Interviewer: The target is a DUF6916 domain-containing protein from Pseudomonadota: MLDPALFSRQLTWADALRFVDQQVVVYVPAASGVAEIPLMVHSVTESPAAPGTHQFAISFQGPPNGPMAQGTYRLRHPELGDFAVFMTPMAQKADGFLYEACFSHVV

The starting antibody Fv, numbered sequentially along each chain, is: VH: EVQLVESGAEVKKPGSSVKVSCKASGYTFSEYAHHWVRQAPGQGLEWMGGIILLLRQIYYAQKFQGRVTITADESTSTAYMELSSLRSEDTAVYYCARSSLDTGDVFDVWGQGTTVTVSS VL: QSALTQPASVSGSLGQSVTISCTGTSSDGERIKYVSWYQQHPGKAPNLMIYETTRASGVSNRFSGSKSGNTASLTISGLQAEDEADYYCSSAAPGFNIVFGGGTKLTVL

Folding the sequences together gives this model.
Amino acid sequence: MLDPALFSRQLTWADALRFVDQQVVVYVPAASGVAEIPLMVHSVTESPAAPGTHQFAISFQGPPNGPMAQGTYRLRHPELGDFAVFMTPMAQKADGFLYEACFSHVV
Amino acid sequence: EVQLVESGAEVKKPGSSVKVSCKASGYTFSEYAHHWVRQAPGQGLEWMGGIILLLRQIYYAQKFQGRVTITADESTSTAYMELSSLRSEDTAVYYCARSSLDTGDVFDVWGQGTTVTVSS
Amino acid sequence: QSALTQPASVSGSLGQSVTISCTGTSSDGERIKYVSWYQQHPGKAPNLMIYETTRASGVSNRFSGSKSGNTASLTISGLQAEDEADYYCSSAAPGFNIVFGGGTKLTVL
Repeated sequence: MLDPALFSRQLTWADALRFVDQQVVVYVPAASGVAEIPLMVHSVTESPAAPGTHQFAISFQGPPNGPMAQGTYRLRHPELGDFAVFMTPMAQKADGFLYEACFSHVV
Repeated sequence: EVQLVESGAEVKKPGSSVKVSCKASGYTFSEYAHHWVRQAPGQGLEWMGGIILLLRQIYYAQKFQGRVTITADESTSTAYMELSSLRSEDTAVYYCARSSLDTGDVFDVWGQGTTVTVSS
Repeated sequence: QSALTQPASVSGSLGQSVTISCTGTSSDGERIKYVSWYQQHPGKAPNLMIYETTRASGVSNRFSGSKSGNTASLTISGLQAEDEADYYCSSAAPGFNIVFGGGTKLTVL
């Protein structure tokens, strides 16, 4: 169960822009405790959205072992700290897995 | 008992709006996402959007952006969907459904459905 | 664009097995399909049967899910009359767009 404080912290568009060219770590429950999964940020993309919302996505390239199942995880950004992030595996590439985290915040 | 109960059937004229409610019981409302899925007569299921209150996030299917508004009231454990500028092709059964934040898109509990008829 | 393709109908005799396929697009290379299956009887709400390969609570072990590449499959063994229903697969597409397959009508002969 993730720390409730993580859910109150929104990952804003300004935060998302600081993901460009970064490596982050995702913490995944495992039989022996918690596995740390390094992810390289692949893209940061803003989308058209309904009035009153702001929509964007961050995609990540992960290692070939996996995939991490779809779900909400603790993600650590090297400068910004931790967020609760819903992630979906999107593709298997020759050198690993691609994941997406989408955000559609009420403004 | 985990349950989603929707508001009653609606008959609407083209150009009007409809607002369907979905009252949750038996669980902590804010810990789940709540979604709206519609089904026109004889047709398949179509996701319209969802709200994740704990993360303060709302998602809309592209087809419905600009016409659908999804809201929720944590104090009454109720989700709402409002569809505007109704057309005859919006005649359908509108279901609410929940998903856990761990799975995101697995709808483990469904409302009974609300029939909305748009008479041309 | 991510779409889920199901056969429009399948049929089988009482006691036999049938398999319903759900295939995603592969335009961007191999895709991982985390797929859920729903059963819907006429006039009723859909009911969750399988998520990935796990049966939902209360679902008979006659129902099983599997996945290979970009195709998920629902297998129903020991067909019974009450299995006659519509079956939908669903998955998250890019941009957190939840999509359903077109549905498969199962007829039990």

Every structure and outcome here is a computed prediction, with nothing measured in a laboratory.

What is the expected binding outcome of heavy Thr103Ile, in CDR-H3?

Designer: Probably diminished binding, so the starting design remains the current lead. The threonine's backbone hydrogen-bonds to target Gln70. The isoleucine cannot be placed reliably, which leaves the cause unclear.

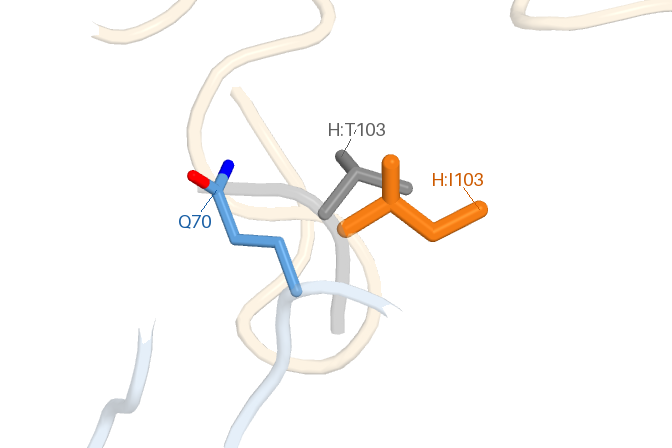
Heavy Thr103Ile is shown with the old side chain gray, the new one orange and target Gln70 blue. The close-ups each come from a single predicted structure, whose polar contacts are dashed; some don't hold up in repeat predictions, and the text doesn't count them.

Interviewer: With heavy Gly104Gln, next along that loop, does the binder become less sticky?

Designer: No, it is predicted to become far stickier, and this design becomes the current lead. Glycine only grazes target Gln70 and Phe86, whereas glutamine rests against the Phe86 ring, plausibly filling an empty space. Heavy Tyr59 also gains a hydrogen bond to the backbone of target Phe103, while heavy Thr103 loses its bond to target Gln70.

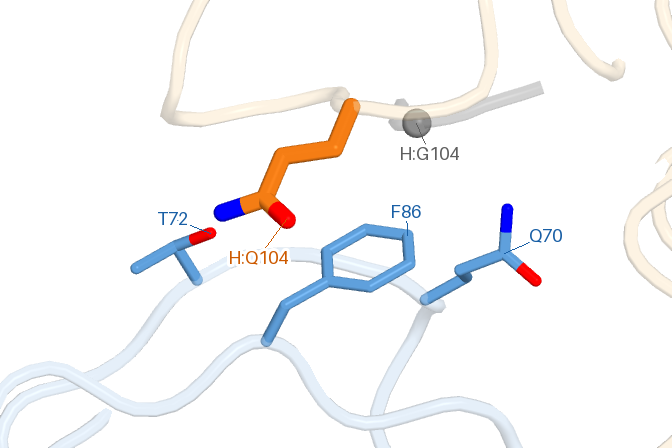
Heavy Gly104Gln is shown with target Gln70, Thr72 and Phe86.

Interviewer: Is pairing light Glu30Gly in CDR-L1 with light Thr53Ser in CDR-L2 harmful or helpful?

Designer: Helpful, the prediction suggests, and both replacements carry forward. Light position 30 gives up a backbone hydrogen bond with target Gln92, and light position 53 has no lasting contact before or after. The contacts don't explain the gain, and neither replacement can take the credit alone.

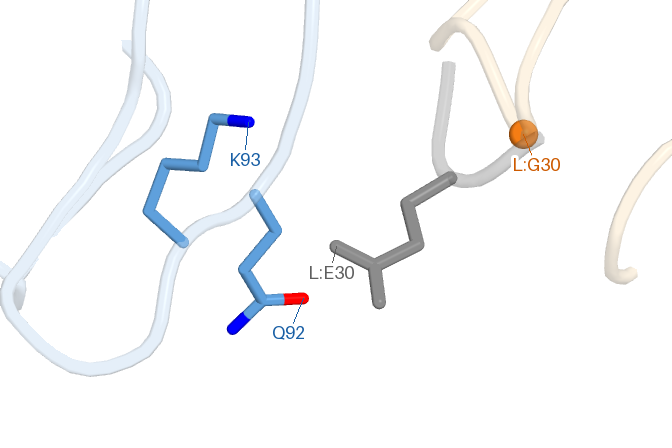
Light Glu30Gly is shown with target Gln92 and Lys93.

Interviewer: Is heavy Leu101Ala, in CDR-H3, worth synthesizing for tighter binding?

Designer: No, it is expected to bind worse. Like leucine, alanine touches target Phe7 and bonds through its backbone to target Thr72, although light Arg31 loses contact with target Met90. The larger leucine may simply cover the aromatic ring better.

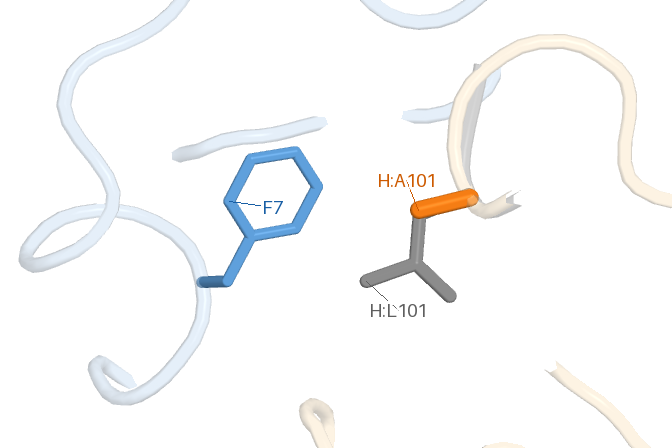
Heavy Leu101Ala is shown with target Phe7.

Interviewer: Is light Arg31Lys with light Tyr34Arg, both in CDR-L1, an improvement over the current lead?

Designer: No, it's a predicted step backward. Light position 31 trades contact with target Met90 for a hydrogen bond to target Gln92. The tyrosine lies against target Ala69, Gln70 and Pro89, whereas the new arginine engages only Gln70, adding hydrogen bonds there. Heavy Tyr59 and Asp102 lose bonds to target Phe103 and Thr72, respectively. The new bonds may not repay these losses, but the two replacements' effects can't be separated.

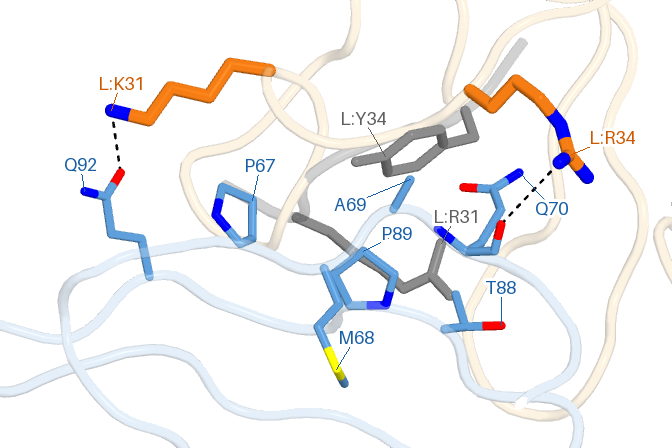
Light Arg31Lys and Tyr34Arg are shown with target residues including Ala69, Gln70, Pro89 and Gln92.

Interviewer: What's your best estimate: does light Phe96Asp, in CDR-L3, strengthen, weaken or preserve binding?

Designer: It weakens binding, by this estimate. Phenylalanine sits against target Phe86 and Cys102, and aspartate keeps only Cys102. Heavy Tyr59 also loses packing against target Cys102 and Phe103 and its bond to the latter, although light Arg31 gains one to target Thr88. A small, charged side chain likely suits this nonpolar patch poorly.

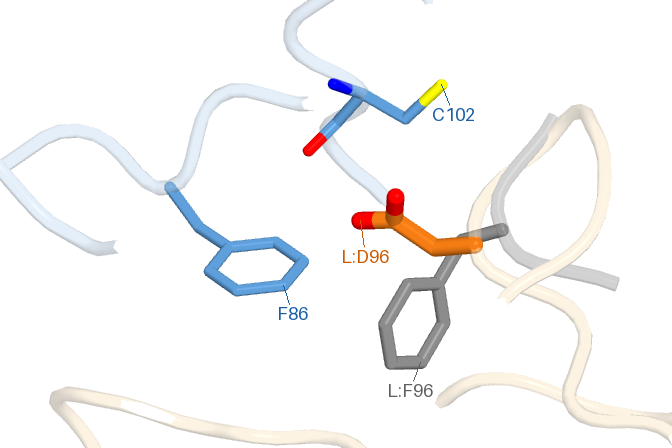
Light Phe96Asp is shown with target Phe86 and Cys102.

Interviewer: What outcome is expected from heavy Leu55Phe, in CDR-H2?

Designer: Diminished binding is expected. Both side chains meet target Phe7, and the ring also reaches target Ala84. However, this position's backbone bond to target Gln10 disappears, as does one from heavy Asp102 to target Thr72. The extra bulk may shift how the loops sit.

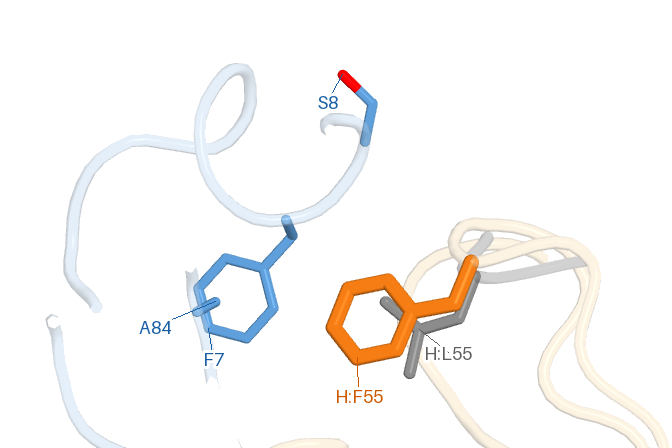
Heavy Leu55Phe is shown with target Phe7, Ser8 and Ala84.

Interviewer: Does light Tyr34Glu make the binder less sticky?

Designer: Yes, less sticky, as modelled. Glutamate keeps none of tyrosine's contacts with target Ala69, Gln70 and Pro89, and light Arg31 parts from target Met90. Designs with either charge here fall behind, suggesting that this surface prefers a broad, neutral ring.

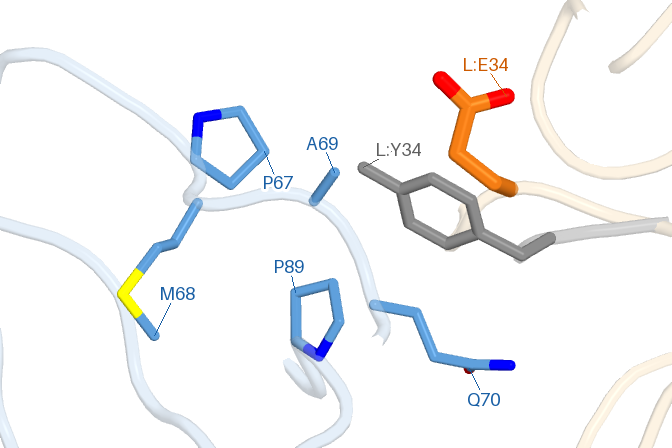
Light Tyr34Glu is shown with target Pro67, Met68, Ala69, Gln70 and Pro89.

Interviewer: Is heavy Gln104Gly, restoring the original residue, harmful or helpful?

Designer: Very harmful in the prediction, so glutamine stays. Glycine hardly reaches target Phe86. Heavy Thr103 recovers its bond to target Gln70, but heavy Leu55, Tyr59 and Asp102 lose bonds to target Gln10, Phe103 and Thr72, respectively. Glutamine's packing therefore seems to steady the wider interface.

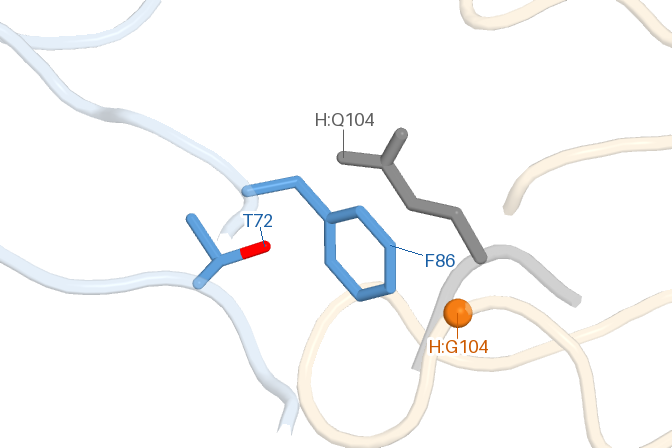
Heavy Gln104Gly is shown with target Thr72 and Phe86.

Interviewer: If I want tighter binding, is light Pro94Trp with light Phe96Trp, both in CDR-L3, worth making?

Designer: No, its computed binding is worse. The proline only brushes target Glu100, and its replacement merely skims Glu100 and Cys102. At light position 96, packing against target Phe86 and Cys102 dwindles to a faint touch on Phe86. Heavy Tyr59 again loses its bond to target Phe103. The larger rings may fit badly, though neither can be blamed separately.

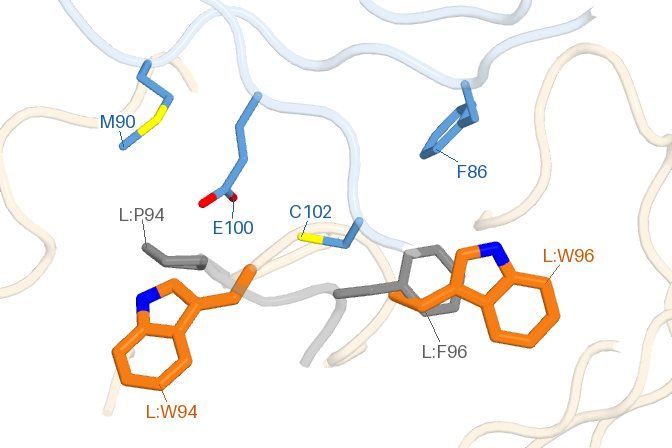
Light Pro94Trp and Phe96Trp are shown with target Phe86, Met90, Glu100 and Cys102.

Interviewer: Does light Ala92Leu, in the same loop, improve on the current lead?

Designer: Yes, it's a predicted improvement, and it is kept. Alanine makes no persistent contact, while leucine reaches target Phe86 and Thr88, probably burying more nonpolar surface. Heavy Arg56 gains contact with target Ser8 and bonds to the backbones of target Phe7 and Ser8. Meanwhile, heavy Leu55, Arg56 and Asp102 lose backbone bonds to target Gln10, Val106 and Thr72, respectively.

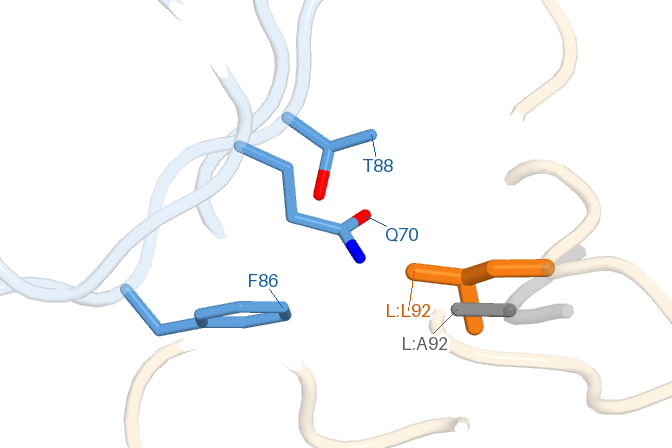
Light Ala92Leu is shown with target Gln70, Phe86 and Thr88.

Interviewer: Would you estimate that heavy Asp102His, in CDR-H3, strengthens, weakens or preserves binding?

Designer: It preserves binding, by this estimate, so aspartate stays. Aspartate touches target Gly71 and bonds to the backbone of target Thr72. Histidine adds packing against target Thr72 and Tyr73, plus further bonds to Thr72. Losses elsewhere may offset that, including the bonds from heavy Arg56 to target Phe7 and from light Gly30 to target Gln92, a link the current lead has regained.

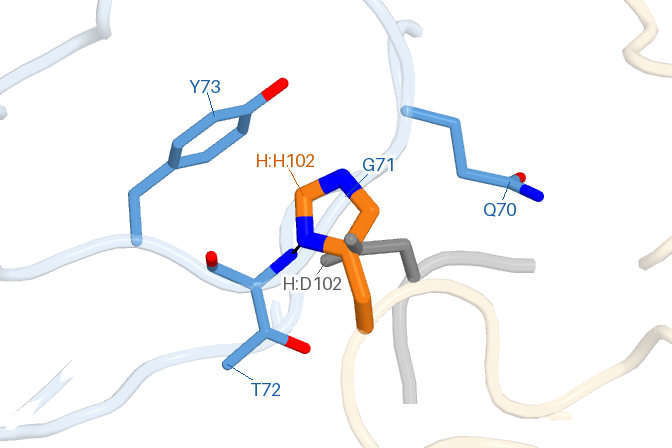
Heavy Asp102His is shown with target Gln70, Gly71, Thr72 and Tyr73.

Interviewer: What do you expect from heavy Arg56Tyr in CDR-H2 together with light Tyr51Ser in the framework?

Designer: Weaker binding is predicted. The new tyrosine keeps contact with target Gln10 and makes a backbone bond with target Val106, but lacks arginine's bonds to target Phe7 and Ser8. Light position 51 loses a marginal contact with target Gln70, and light Gly30 and Ile32 lose backbone bonds to target Gln92 and Met90. Losing arginine's hydrogen-bond donors could matter, but either replacement may be responsible.

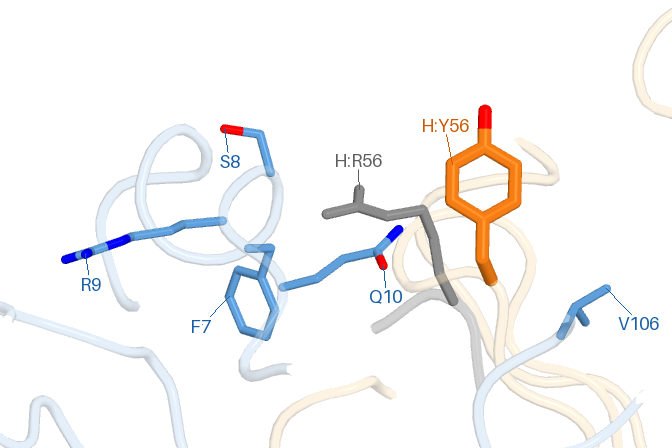
Heavy Arg56Tyr is shown with target Phe7, Ser8, Arg9, Gln10 and Val106.

Interviewer: With heavy Leu54Met, in CDR-H2, is the binder less sticky?

Designer: No, it is modelled as about equally sticky, and leucine is retained. Both residues lean on target Phe7. Heavy Tyr59 picks up target Gln55, while heavy Arg56 stops packing against target Ser8. These similarly sized hydrophobic side chains appear interchangeable here.

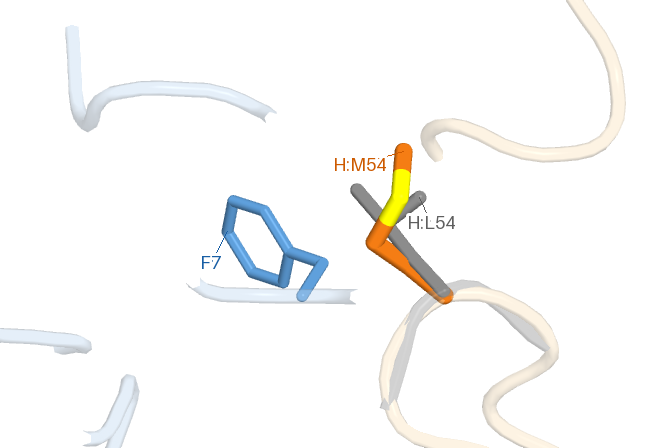
Heavy Leu54Met is shown with target Phe7.

Interviewer: Is light Ile32Tyr, in CDR-L1, harmful or helpful?

Designer: Neither, according to the prediction, so isoleucine stays. Both contact target Pro67, Ala91 and Phe97. Tyrosine exchanges target Pro89 and Met90, including a backbone bond, for packing and a hydrogen bond at target Gln92, which loses its bond with light Gly30. The trade seems roughly even.

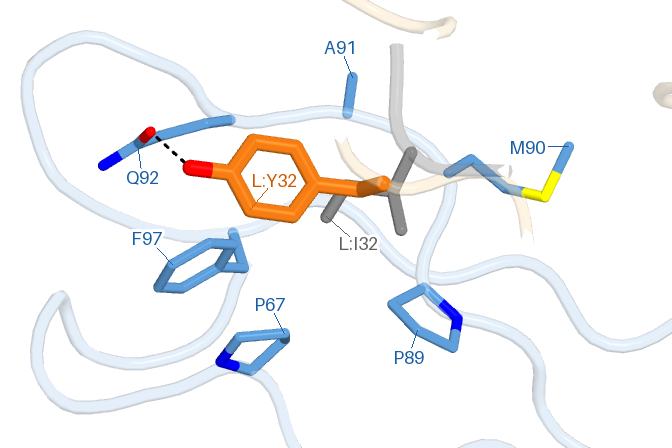
Light Ile32Tyr is shown with target Pro67, Pro89, Met90, Ala91, Gln92 and Phe97.

Interviewer: Which design comes out best overall?

Designer: The one carrying heavy Gly104Gln with light Glu30Gly, Thr53Ser and Ala92Leu. Its predicted binding is far better than the starting design's, and its interface is modelled with confidence. Its sequence is: VH: EVQLVESGAEVKKPGSSVKVSCKASGYTFSEYAHHWVRQAPGQGLEWMGGIILLLRQIYYAQKFQGRVTITADESTSTAYMELSSLRSEDTAVYYCARSSLDTQDVFDVWGQGTTVTVSS VL: QSALTQPASVSGSLGQSVTISCTGTSSDGGRIKYVSWYQQHPGKAPNLMIYESTRASGVSNRFSGSKSGNTASLTISGLQAEDEADYYCSSLAPGFNIVFGGGTKLTVL

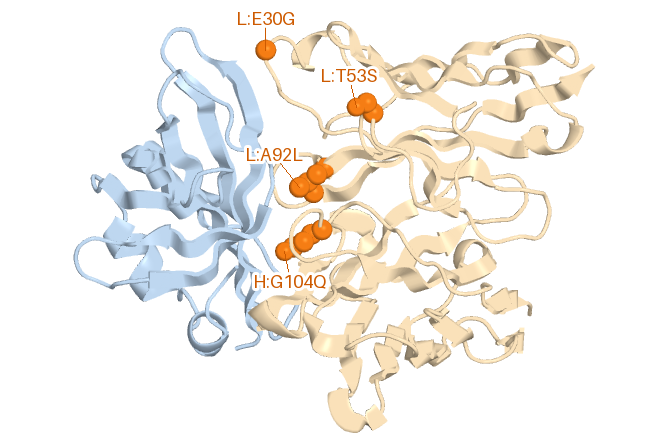
The final complex is shown with the target pale blue, the binder pale orange and side chains that differ from the start as orange spheres.

Interviewer: What does this target want from a binder?

Designer: The predictions chiefly favor covering target Phe86, using glutamine at heavy 104, leucine at light 92 and phenylalanine at light 96. Around target Phe7, they favor medium-sized hydrophobic side chains: leucine at heavy 55 and 101, and leucine or methionine at heavy 54. Around target Pro67 and Pro89, they favor neutral bulk, with isoleucine or tyrosine at light 32 and tyrosine at light 34.

The favored design also keeps hydrogen bonds from heavy Ile58 and Tyr59 to the target strand spanning Cys102 to Ser104, from heavy Arg56 to target Phe7 and Ser8, and from heavy Asp102 to target Thr72, where histidine serves about equally well.

The predictions argue against shrinking heavy 101 or 104, placing charge at light 34 or aspartate at light 96, enlarging heavy 55 to phenylalanine, or putting tryptophans at both light 94 and 96. A new contact seems to help only when it outweighs what is lost elsewhere.